Engineer: This site on acylphosphatase mixes aromatic side chains, charges and backbone groups across strands and loops. How does an antibody cover the greasy parts while satisfying the polar ones?

The target sequence is: MGLKQVQIFVRGRVQGVFFRASTQRESRRLGLSGWVRNRPDGGVEILAEGEEDQLKELASWAHRGPSAARVERVDVRWRSFSGDYFDFRIVE

The starting Fv is: VH: QVQLQQSGPRLVRPSQTLSLTCAISGDSVSNSDHRWSWIRQSPSRGLEWLGRTFYIIYWINEYAVSVKSRITVNPDTSRNQFTLQLNSVTPEDTALYYCARRDGEDDGVYLQYWGQGTLVTVSS VL: QSALTQPASVSGSPGQSITISCTGTSSVIKYMSVLTWYQQHPDKAPKVLLYYVNKRPSGVSSRFSGSKSGNTASLTISGLQAEDQADYHCSSLATNTPTVFGGGTKLTVL

Modelled complex:
Amino acid sequence: MGLKQVQIFVRGRVQGVFFRASTQRESRRLGLSGWVRNRPDGGVEILAEGEEDQLKELASWAHRGPSAARVERVDVRWRSFSGDYFDFRIVE
Amino acid sequence: QVQLQQSGPRLVRPSQTLSLTCAISGDSVSNSDHRWSWIRQSPSRGLEWLGRTFYIIYWINEYAVSVKSRITVNPDTSRNQFTLQLNSVTPEDTALYYCARRDGEDDGVYLQYWGQGTLVTVSS
Amino acid sequence: QSALTQPASVSGSPGQSITISCTGTSSVIKYMSVLTWYQQHPDKAPKVLLYYVNKRPSGVSSRFSGSKSGNTASLTISGLQAEDQADYHCSSLATNTPTVFGGGTKLTVL
């Protein structure tokens, strides 16, 4: 198991439902670093890095999201570890 | 061909601010694929990372704990450069200073391009 | 305690193989898989030899190889040549720090 980065695109009724705040909480619980933002197209974009098993757990969580969200699609792109992030931030 | 050209004073007096500039050609300081660092090297401490600045969807600045209270690293997009300011210097800040670029994710987490180096002496 | 520990010096004769070690301590342990080796000749900036422990950038001789066992990374130089006389630095991430360096190893070619 090694360090990886994942980019996750979440589509559906996912803005205005505390998705970003919930992502930050889940990522911090999993010991992951990166950021989450709302996209202009109505989706949510997550970039996270850390241990691969924990990233898989975050991606699995993103398919469900917070209770008020209705997730229709999740696209996951695996990338090399960057070392760019040491906290997890909500980005506007 | 990316090139990093350093400039700044070679002699700084104790308690003053050390200011160095790294001018970039062949790339943009706001290029989201790259990360811009300052490193110094001295016989007693070897190579020491000081700080970095980079842009993803926002600007990120990070500084080494040892200098965090005294350092600022600033990008300047209009002049395509980034600067180091180190306040309240002492003779322990005497070192050879480098700027360096780290490439994107596919090139790993290493510093590929380095400036020519600037030897800064802090003494009265 | 230094986050990355290297021997201060190593020596070898032309044609021999030598190995330089780099041992990570508490703040670096989880980052040993992304360890980088730099070569530095006098009055020059460091140059990357290996990244991700054992990958060579284009233009780096296959005489340079890397490995990792537990918390110790190793740089091996086979067929030692006079031009290999230089300082060698290992580097990785540490907790909350994107770049840390080992103390460096001076290689003397006898």

Analyst: Every structure and binding effect here is a prediction, and none is measured. Numbering runs sequentially along each chain, without an antibody scheme. Each mutant is compared with the parent, the best design so far.

Engineer: Heavy-chain Y58, in CDR-H2, rests against target R89 and V91. What does Y58->F do?

Analyst: It scores level with the parent and is not kept. F58 retains V91 but loses R89, while heavy-chain I56 gains target W35 and Y85. These changes may cancel.

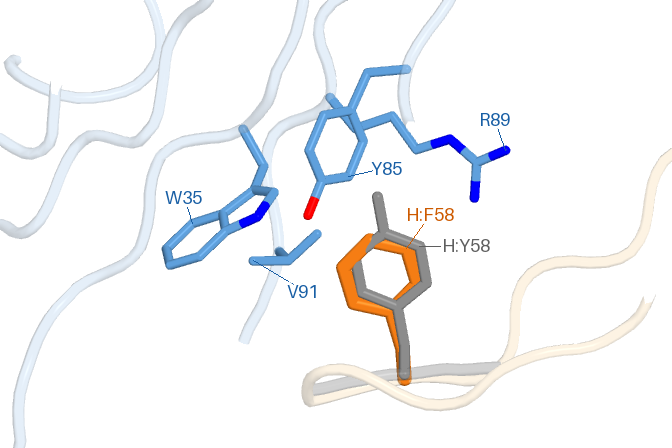
Heavy-chain Y58->F, with the old side chain gray, the new one orange, and target W35, Y85, R89 and V91 blue. In every panel, a dashed line is a polar contact in that particular model; the description keeps to bonds found in a majority of the models.

Engineer: Light-chain V34, in CDR-L1, grazes target F81. What about V34->I?

Analyst: No real change is predicted, so valine stays. The longer isoleucine meets F81 more fully, without evident benefit.

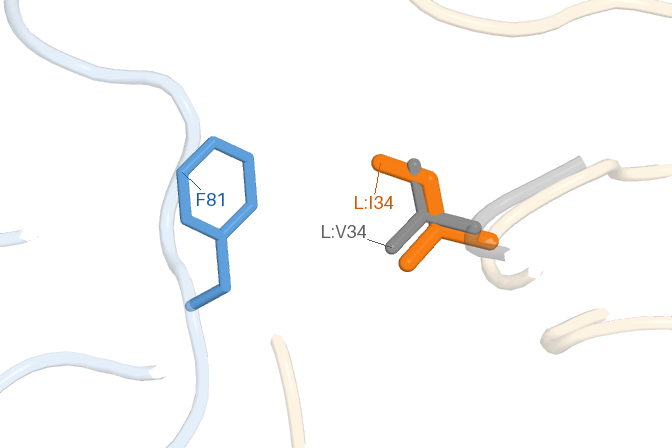
Light-chain V34->I beside target F81.

Engineer: Heavy-chain R52, in CDR-H2, hydrogen-bonds to the backbone of target G83 and D84. And R52->M?

Analyst: It scores far below the parent. No reliable pose emerges, but methionine cannot donate those hydrogen bonds, which probably anchor this target loop.

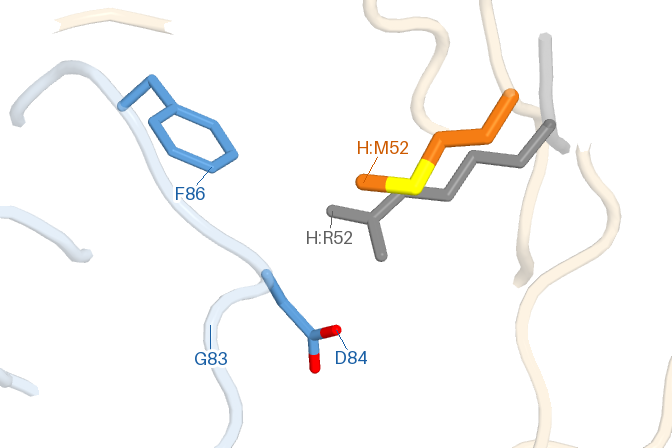
Heavy-chain R52->M with target G83, D84 and F86.

Engineer: Heavy-chain V109, in CDR-H3, lies against target F81 and S82. How does V109->Y fare?

Analyst: It outperforms the parent in silico and replaces it. Tyrosine keeps S82 and hydrogen-bonds to the F81 backbone. That bond plausibly outweighs light-chain L93 losing target G83 and F86.

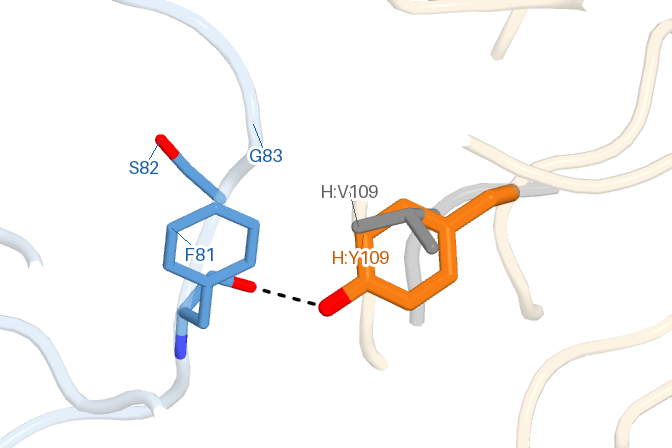
Heavy-chain V109->Y with target F81, S82 and G83.

Engineer: Light-chain P98, in CDR-L3, sits against target F86. What happens with P98->L?

Analyst: It is expected to hurt badly. The pose is too uncertain to read, though proline's rigid ring may be shaping the binder loop.

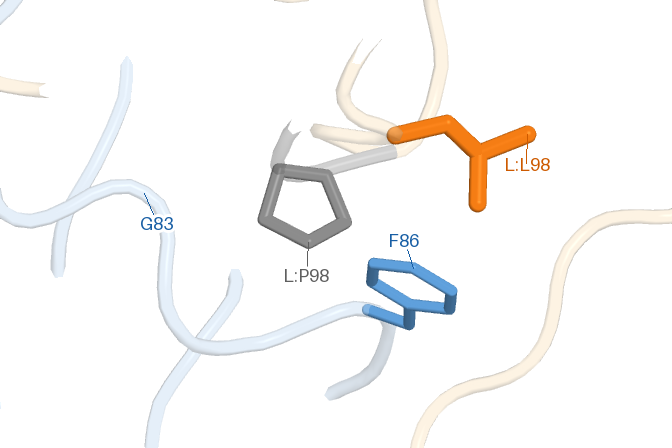
Light-chain P98->L near target G83 and F86.

Engineer: Heavy-chain I57, in CDR-H2, touches W35, R37 and V91 on the target's strands. What about I57->L?

Analyst: That mutant underperforms in silico. Leucine holds only W35, suggesting that isoleucine's branch near the backbone fits this surface better.

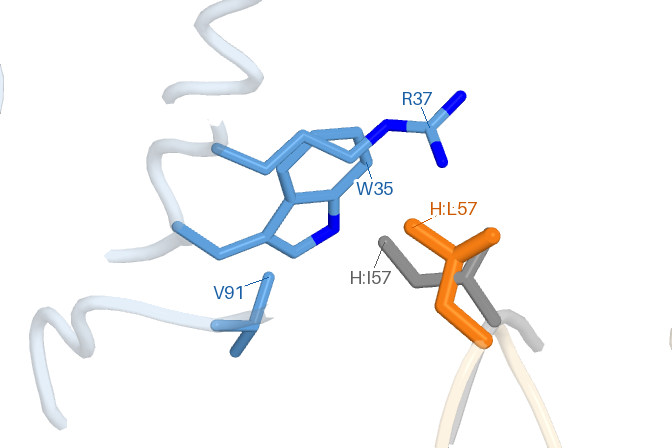
Heavy-chain I57->L with target W35, R37 and V91.

Engineer: In the current parent, heavy-chain Y58 contacts target W35, R89 and V91. What does Y58->F do here?

Analyst: It scores above the parent and is carried forward with heavy-chain Y109. F58 keeps W35 and V91, heavy-chain I56 gains target W35 and Y85, and heavy-chain I57 loses V91. Dropping the hydroxyl may let the loop settle against the aromatics. Similar gains accompany the earlier neutral result, however, so the background seems to matter in a way the contacts don't fully explain.

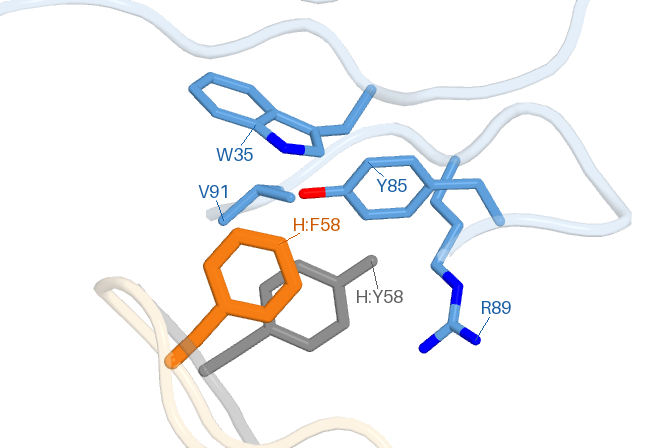
Heavy-chain Y58->F among target W35, Y85, R89 and V91.

Engineer: Light-chain P98 still meets target F86. How does P98->L do on this parent?

Analyst: It underperforms in silico. Leucine keeps F86, heavy-chain W49 joins it there, and heavy-chain R35 and R52 press against target D84, but heavy-chain I56 loses target Y85. The added contacts apparently cannot replace proline's shape.

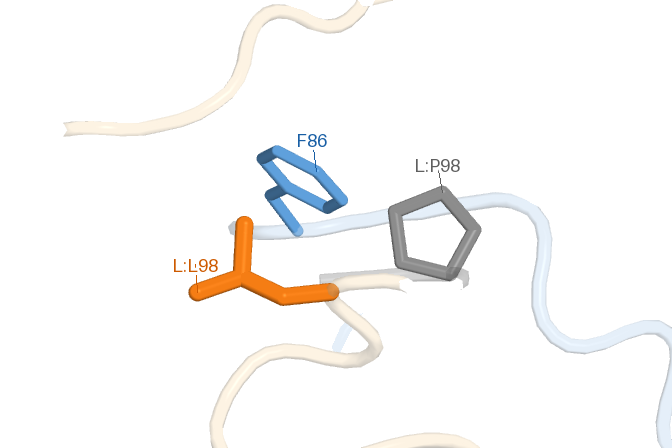
Light-chain P98->L at target F86, with the old binder overlaid on the new pose.

Engineer: Heavy-chain I57 now leans on target W35 and R37. And I57->L here?

Analyst: It scores below the parent. Leucine only brushes R37, and both it and heavy-chain I56 lose W35. Branching again seems to matter beyond hydrophobicity.

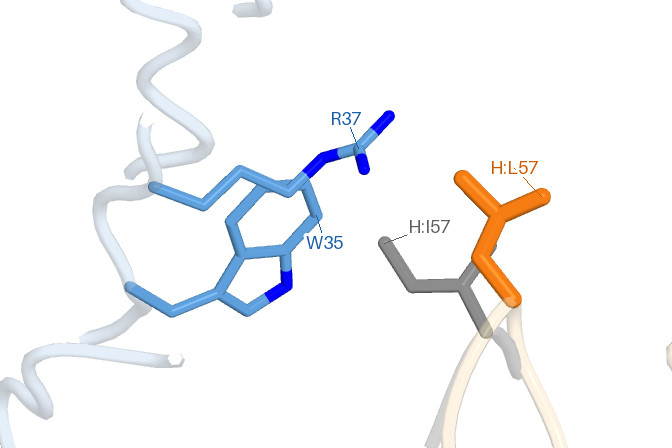
Heavy-chain I57->L beside target W35 and R37.

Engineer: Light-chain N96, in CDR-L3, just reaches target F86. What does N96->I bring?

Analyst: The mutation is expected to hurt. Isoleucine's contact with F86 is also marginal, and heavy-chain E62 gains a salt bridge to target R89. The contacts don't explain the decline.

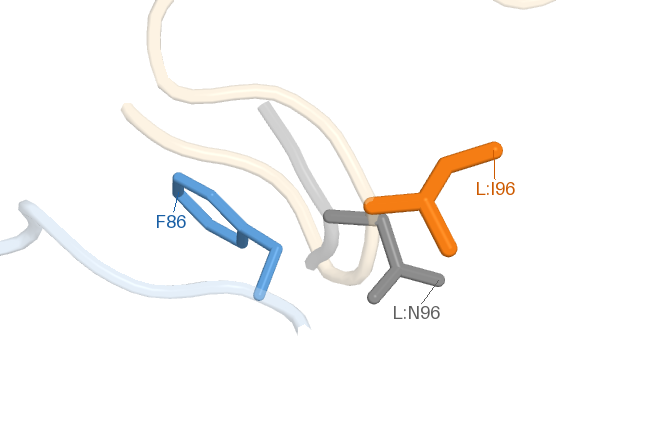
Light-chain N96->I near target F86.

Engineer: Heavy-chain F58 covers target W35 and V91. What about F58->D?

Analyst: It falls far below the parent in score. Aspartate finds no stable contact, and heavy-chain I56 and I57 both lose W35, with I56 also leaving target Y85. The pose shifts, adding contacts at target L3, G83 and F86. A short, charged side chain probably disrupts the hydrophobic cluster around W35.

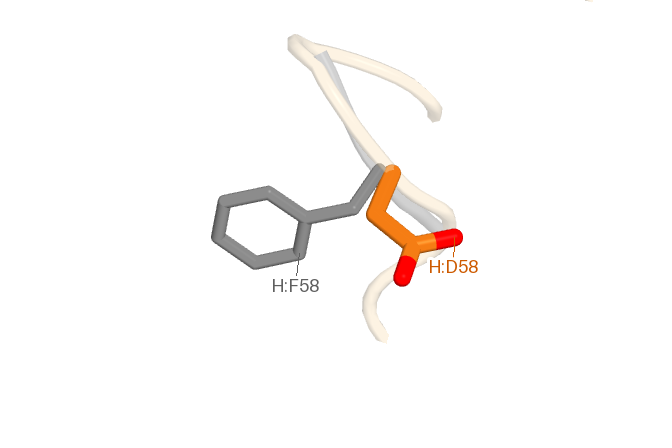
Heavy-chain F58->D, with the old binder overlaid on the new pose and no target residue near enough to draw.

Engineer: Light-chain Y31, in CDR-L1, touches target L3 and F81. How does Y31->W compare?

Analyst: It underperforms the parent in silico. Tryptophan keeps L3 but loses F81, and light-chain V34 leaves target M1. The larger ring may fit this space poorly.

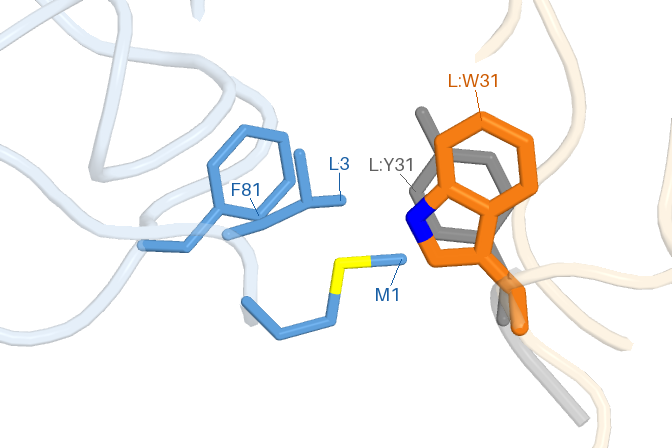
Light-chain Y31->W with target M1, L3 and F81.

Engineer: Heavy-chain E105, in CDR-H3, rests on target S80. And E105->Y?

Analyst: It roughly ties with the parent, so glutamate remains. Tyrosine contacts target S82 and hydrogen-bonds to D84, while light-chain L93 loses target F81, perhaps an even trade.

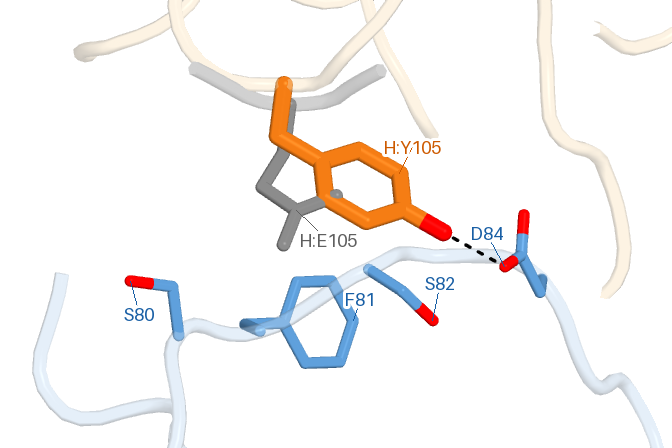
Heavy-chain E105->Y with target S80, F81, S82 and D84.

Engineer: Light-chain K30, in CDR-L1, forms a salt bridge with target E51. What does K30->R do?

Analyst: It is expected to help, and this mutant becomes the parent. Arginine preserves the bridge and also lies against target L3. Its longer reach and flat charged tip likely let it do both.

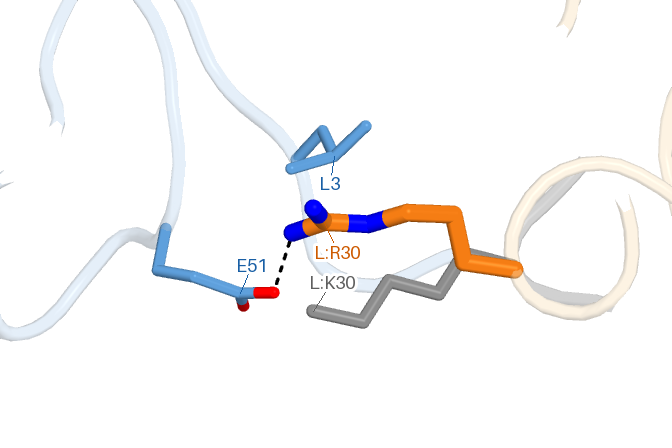
Light-chain K30->R beside target L3 and E51.

Engineer: Heavy-chain F54, in CDR-H2, sits against target D84. How does F54->M fare?

Analyst: It scores below the parent. Methionine touches target D84 and Y85, and heavy-chain E62 pairs with target R89, but heavy-chain R52 loses its hydrogen bond to the target G83 backbone. The rigid ring may help position that arginine.

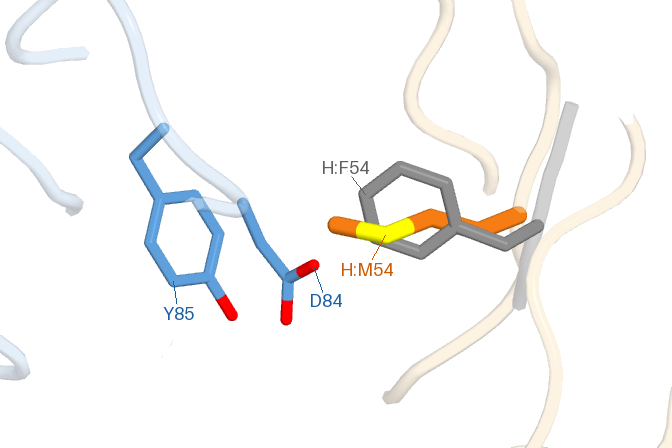
Heavy-chain F54->M with target D84 and Y85.

Engineer: Light-chain R30 contacts target L3 and pairs with E51. What about R30->N?

Analyst: It underperforms by a wide margin in silico. Asparagine scarcely reaches either residue, and light-chain V34 loses target M1. The position probably needs the length and positive charge that lysine and arginine share.

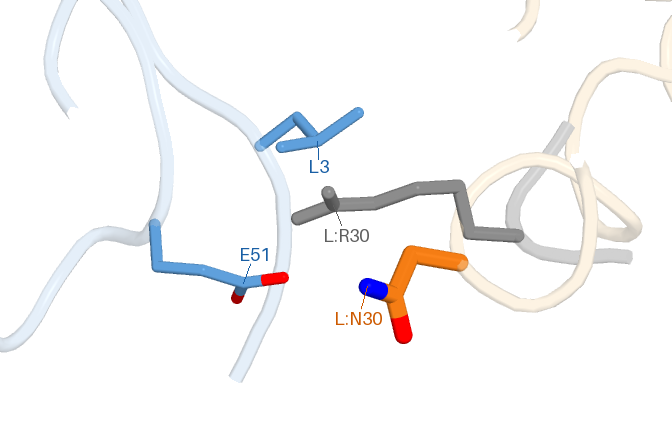
Light-chain R30->N near target L3 and E51.

Engineer: Which design is best overall?

Analyst: The one combining heavy-chain V109->Y and Y58->F with light-chain K30->R. It scores far above the start, with moderate confidence in its predicted interface.

Its sequence is: VH: QVQLQQSGPRLVRPSQTLSLTCAISGDSVSNSDHRWSWIRQSPSRGLEWLGRTFYIIFWINEYAVSVKSRITVNPDTSRNQFTLQLNSVTPEDTALYYCARRDGEDDGYYLQYWGQGTLVTVSS VL: QSALTQPASVSGSPGQSITISCTGTSSVIRYMSVLTWYQQHPDKAPKVLLYYVNKRPSGVSSRFSGSKSGNTASLTISGLQAEDQADYHCSSLATNTPTVFGGGTKLTVL

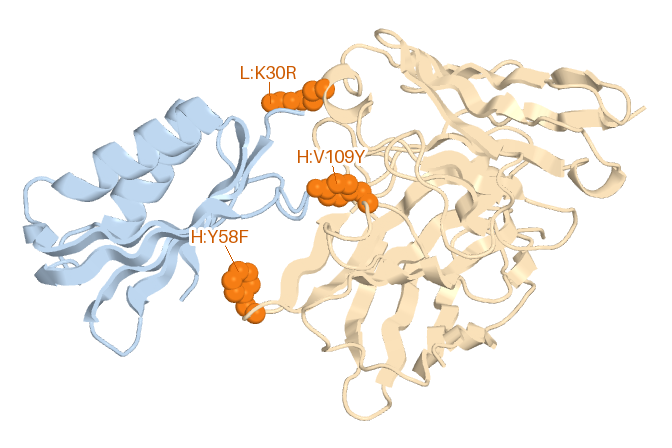
The whole final complex, with the target pale blue, the binder pale orange and the mutated side chains as orange spheres.

Engineer: What does this target want from a binder?

Analyst: Along the target loop from F81 to F86, the predictions favor hydrogen bonds to the backbone, from heavy-chain R52 and Y109, with rigid neighbors at heavy-chain F54 and light-chain P98. Heavy-chain R35 and R102 form salt bridges with target D84, though no mutant tests them.

On the strands around target W35 and V91, they favor well-shaped hydrophobic side chains: isoleucine at heavy-chain 57 and, alongside heavy-chain Y109, phenylalanine at heavy-chain 58. Near target L3 and E51, they favor arginine at light-chain 30 and tyrosine over tryptophan at light-chain 31.

The largest predicted penalties come from removing the arginine at heavy-chain 52 or light-chain 30, putting an acid in the hydrophobic cluster, or, in one background, replacing light-chain P98. Even a swap between isomers can cost, and extra contacts alone do not ensure a predicted gain.